Q: Which surface of the target does the binder cover?

A: The target is a SnoaL-like domain-containing protein from Sphingomonadaceae. The site lies mostly across β-strands, where hydrophobic side chains sit among a few charged ones. All structures and binding effects here come from computation, not measurement.

Q: The target sequence is: MKSLSEIVSSFMGTFNVGDYEAMLEFISDTAVYIDPNGIEHKGRAAVGEALAPGFAVSDSKSHYEVTATMIDEDQSMGLVTWTLLITAPDETQSSIDGLDILHVRDGKIILKDAFCKANEIAVRQVA

The starting nanobody is: DVQLVESGGGLVQPGGSLRLSCAASESIISKSIMAWYRQGPGEQRELVAVILPSGLTFYADSVKGRFTISRDNAKNMVYLLMSNLRPEDTAVYYCNRWGYGPWGQGTQVTVSS

Numbering is sequential along each chain, not by an antibody scheme. Predict the consequence of G99→N, in the binder's CDR3, for target engagement.

A: The start has no reliable pose, so G99 has no contacts to cite. Engagement is probably stronger, and this variant becomes the reference, the best design so far. N99 packs against and hydrogen-bonds to target D97, and makes a backbone hydrogen bond to target K117. Replacing a flexible glycine may also steady the loop.

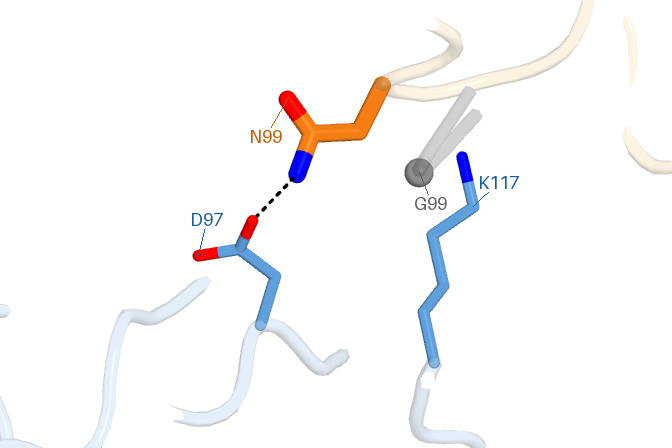
G99→N near target D97 and K117, with the old side chain gray, the new one orange and target residues blue. Here and below, any dashes link polar atoms that lie close in one sampled model; only those that persist from model to model count as bonds in the text.

Q: Which way does binding move with F58→M plus Y59→W, in CDR2?

A: F58 rests on target M70, M77, G78, L79 and I101, while Y59 grazes M70. Predicted binding falls sharply, and the reference stays. No dependable pose remains. Losing the ring from that hydrophobic patch may matter, but the two substitutions cannot be separated.

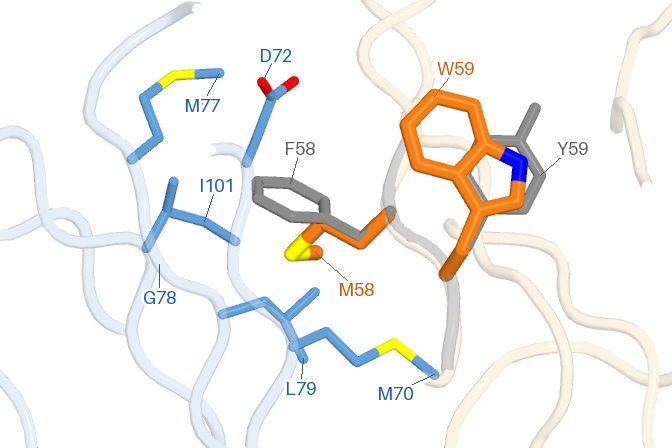
F58→M and Y59→W overlaid on the reference pose, near target M70, M77, L79 and I101.

Q: Can I order N99→S without worrying about losing binding?

A: N99 engages target D97 and K117. Binding should hold steady, so the reference keeps asparagine. Serine still hydrogen-bonds to D97 and packs on both residues, although the backbone bond to K117 goes and binder F58 loses target I101. A smaller polar side chain seems sufficient.

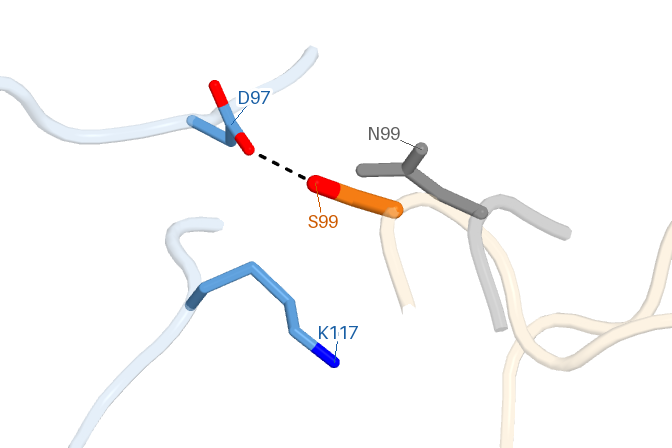
N99→S beside target D97 and K117.

Q: Would you expect F58→K with N99→D to destabilise the complex?

A: F58 covers the patch around target M70 and L79, and N99 bonds to D97 and K117. The complex is likely much less stable, and the pair is dropped. The pose becomes uncertain. Burying lysine's charge among hydrophobic groups is a plausible cost, though neither substitution is isolated.

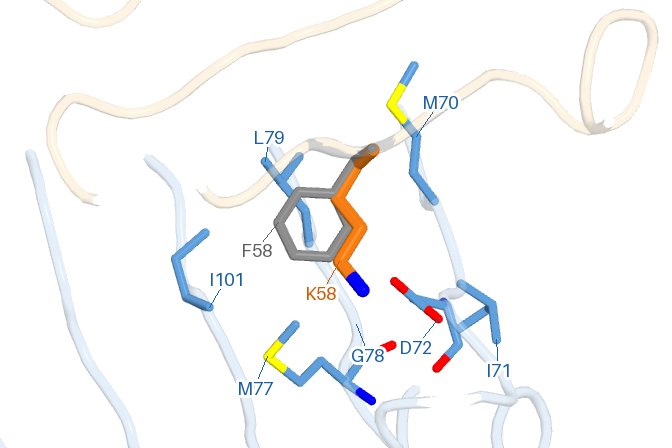
F58→K overlaid on the reference pose, near target M70, M77, L79 and I101.

Q: After L56→H, in CDR2, does the binder attach better?

A: L56 leans on target M77. The variant is predicted to attach far better and becomes the reference. Histidine also leans on M77, while binder F58 loses target I101, so the contacts do not explain the gain. A ring that can both pack and hydrogen-bond may suit this spot.

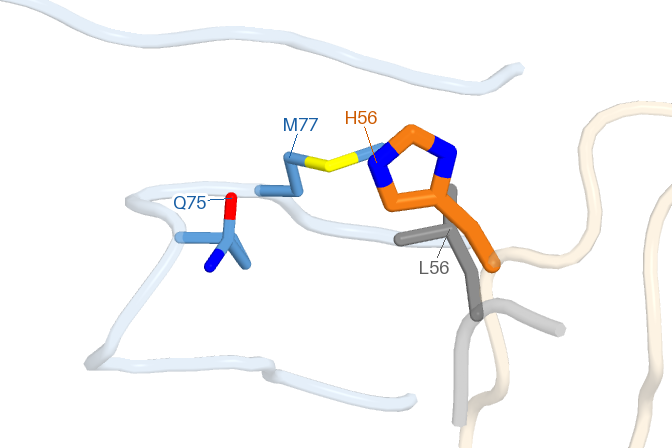
L56→H beside target Q75 and M77.

Q: What happens to binding with F58→R and, in CDR3, Y100→E?

A: F58 now touches target M70, D72, M77, G78 and L79, and Y100 only brushes K117. Binding likely drops steeply, so neither is kept. The variant has no reliable pose. As with lysine, a charge on the hydrophobic patch is the suspect, but Y100→E may contribute.

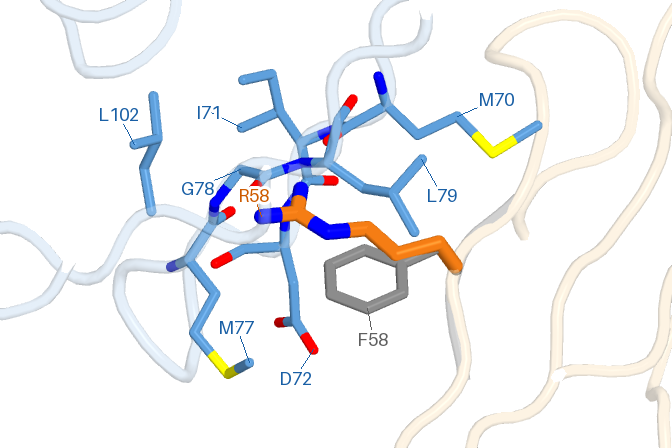
F58→R overlaid on the reference pose, near target M70, D72, M77 and L79.

Q: Predict the consequence of W98→Y, in CDR3.

A: W98 lies across target T81, D97, G98 and L99. Engagement is probably weaker, and tryptophan stays. Tyrosine keeps T81, G98 and L99 and adds a hydrogen bond to the G98 backbone, but gives up D97. The broader ring system seems worth more than that bond.

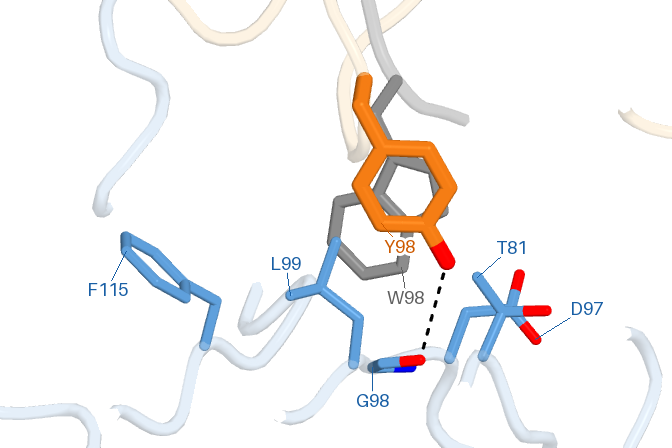
W98→Y among target T81, D97, G98 and L99.

Q: In which direction does F58→Y shift binding?

A: F58 sits against target M70, D72, M77, G78 and L79. The predicted shift is strongly downward, leaving the reference unchanged. One added hydroxyl is enough to make the pose unreliable, which suggests the patch lacks room or a partner for a polar tip.

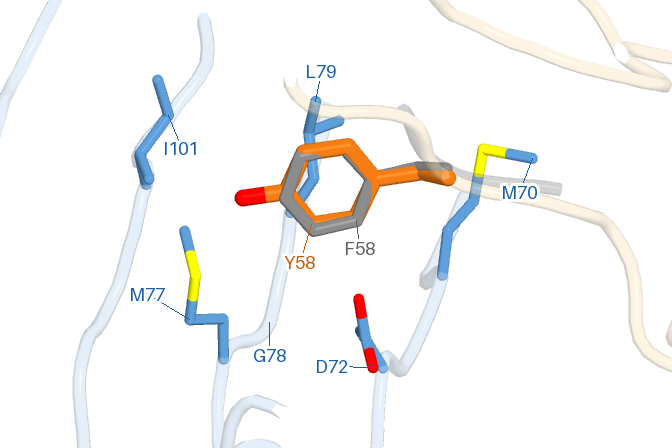
F58→Y among target M70, D72, M77 and L79.

Q: Can I order L52→V, in CDR2, without losing binding?

A: L52 packs against target I101. Binding should stay about the same, and the reference retains leucine. Valine still reaches I101, so either aliphatic side chain appears adequate.

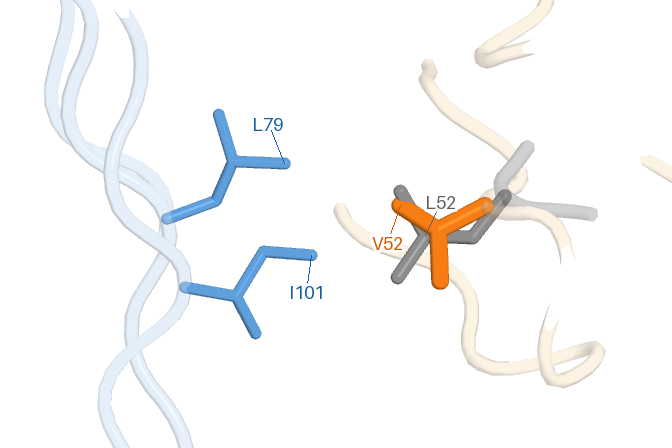
L52→V near target L79 and I101.

Q: Would V50→W with T57→H, both in CDR2, destabilise the complex?

A: V50 nestles against target M70 and L79, and T57 has only marginal contact with D72. The complex is likely destabilised severely, and both are discarded. No convincing pose emerges. Tryptophan may be too bulky for valine's space, although histidine could share the blame.

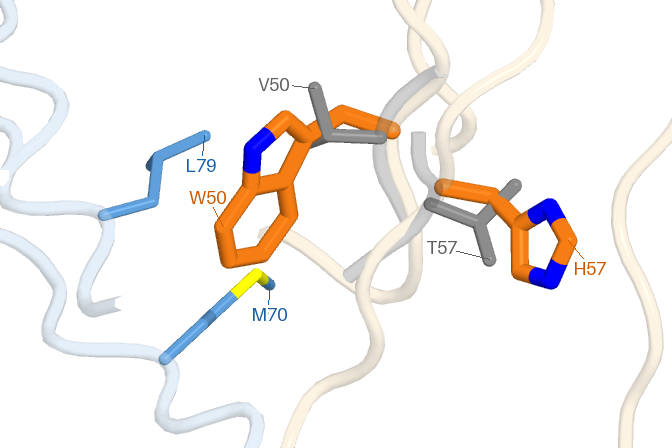
V50→W and T57→H overlaid on the reference pose, near target M70 and L79.

Q: Does the binder attach better after F58→W?

A: F58 occupies the same patch, including target M70, M77 and L79. The variant is expected to attach far less well, so phenylalanine remains. The pose is again uncertain. Aromatic character alone is apparently not enough, and the larger ring probably crowds the site.

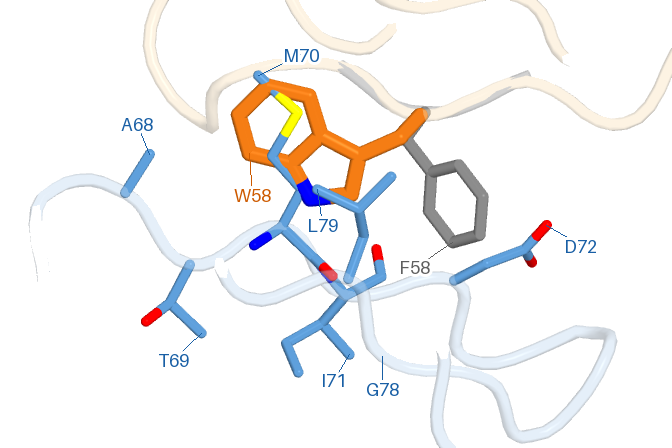
F58→W overlaid on the reference pose, near target M70, D72, G78 and L79.

Q: What happens to binding with Y59→K plus W98→V?

A: Y59 skims target M70, and W98 spans T81, D97, G98 and L99. Binding likely goes down, and the reference stands. K59 still skims M70, but V98 reaches only L99, while binder N99 gains a hydrogen bond to the target's G98 backbone. Lost coverage at 98 is the likelier cause, consistent with the tyrosine variant.

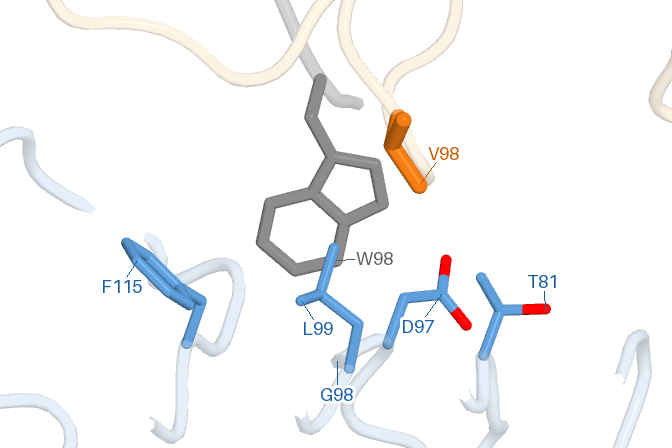
W98→V near target T81, D97, G98 and L99.

Q: Predict the consequence of N99→D with G101→S, both in CDR3.

A: N99 bonds to target D97 and K117, and G101 brushes K117. Engagement is probably stronger, and this becomes the reference. D99 merely grazes K117 and S101 has no consistent contact, yet binder W98 gains packing on target C116 and K117. The loop may settle differently, though neither substitution can be credited alone. Aspartate is tolerated here, which points toward lysine in the earlier F58→K pair.

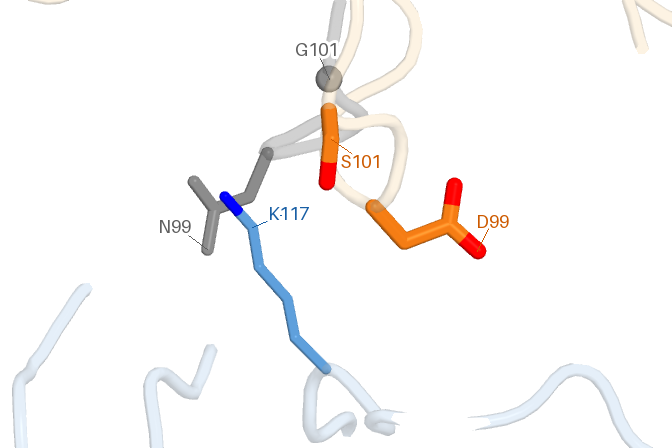
N99→D and G101→S near target K117, with the preceding binder overlaid on the variant's pose.

Q: Which way does binding move with S32→N, in CDR1, plus Y100→D?

A: Neither S32 nor Y100 touches the target consistently in this reference. Predicted binding moves upward, and both carry forward. N32 still has no steady contact, D100 lightly touches target K117, and binder W98 loses its packing on that lysine. Charge attraction to K117 might help, but the contacts explain little and the credit cannot be divided.

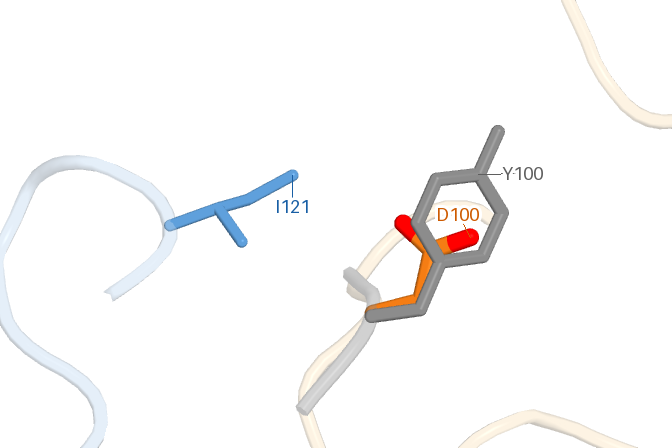
Y100→D with target I121.

Q: Can I order H56→N with F58→M without risking binding?

A: H56 now hydrogen-bonds to target D72 and packs on Q75 and M77, while F58 covers M70, M77, G78 and L79. Binding likely drops, so the reference holds. N56 retains only a faint touch on M77. M58 keeps phenylalanine's partners and adds I71 and D72, so methionine can fit the patch. Losing histidine's contacts may be the cost, but a flexible chain could also pack less well than a ring.

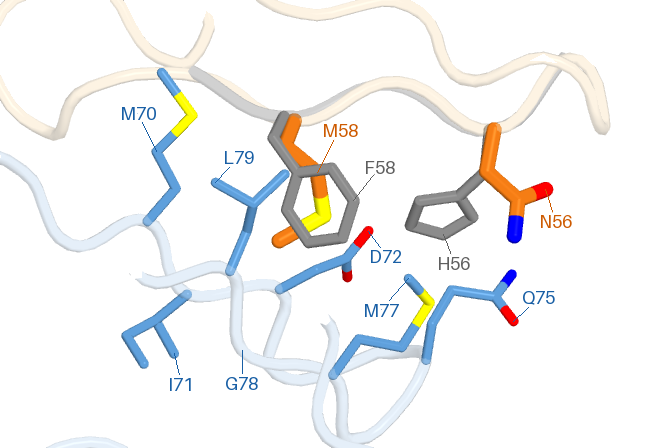
H56→N and F58→M near target M70, D72, Q75, M77 and L79.

Q: Would you expect F58→W with Y59→V to destabilise the complex?

A: F58 rests on target M70, M77, G78 and L79, and Y59 just reaches M70. A large loss of stability is predicted, and the pair is not kept. There is no trustworthy pose. F58→W did the same on its own, so it probably suffices to explain this.

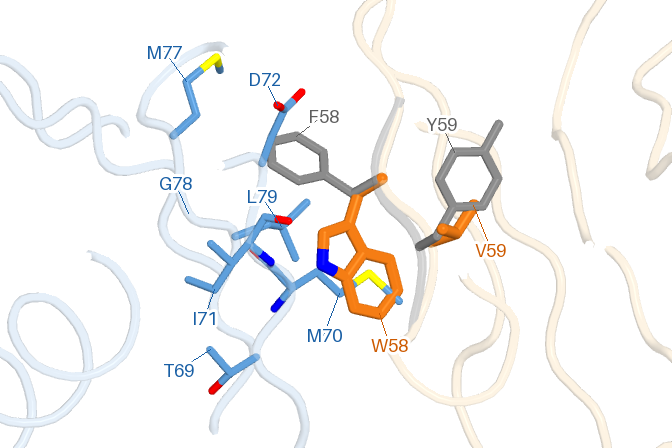
F58→W and Y59→V overlaid on the reference pose, near target M70, M77, G78 and L79.

Q: Which design is best overall?

A: The one carrying S32→N, L56→H, G99→D (by way of asparagine), Y100→D and G101→S. It has a confidently modelled interface and is predicted to bind far better than the start.

Its sequence is: DVQLVESGGGLVQPGGSLRLSCAASESIISKNIMAWYRQGPGEQRELVAVILPSGHTFYADSVKGRFTISRDNAKNMVYLLMSNLRPEDTAVYYCNRWDDSPWGQGTQVTVSS

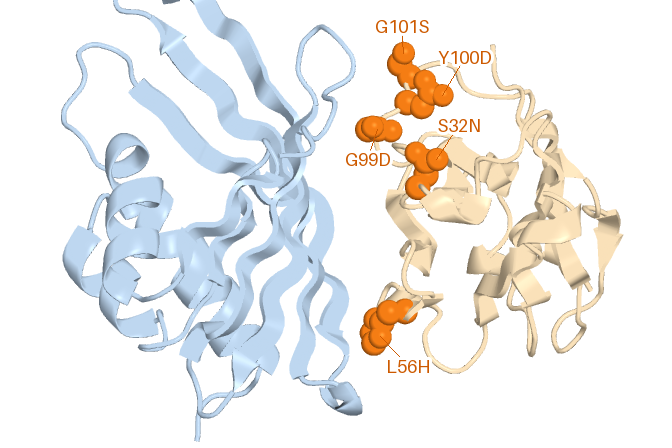
The final complex, with the target pale blue, the binder pale orange and side chains that differ from the start as orange spheres.

Q: What does this target want from a binder?

A: The predictions favor hydrophobic cover in two areas. On the patch around target M70, M77 and L79, they favor phenylalanine at binder position 58, supported by V50 and framework L47. Beside it, histidine at 56 packs on target Q75 and M77 and hydrogen-bonds to D72, while framework K64 bonds to the target's I71 backbone.

Over target D97, G98, L99, F115 and C116, they favor a broad tryptophan at 98, with binder I33 also covering L99 and F115. Leucine or valine at 52 serves for target I101. Small polar or acidic residues suit binder positions 99 to 101, near target K117, though some arrive only in pairs.

The predictions argue against tyrosine or tryptophan at 58 and against shrinking W98. On evidence from paired substitutions alone, they also discourage a positive charge at 58, bulk at 50 and asparagine at 56.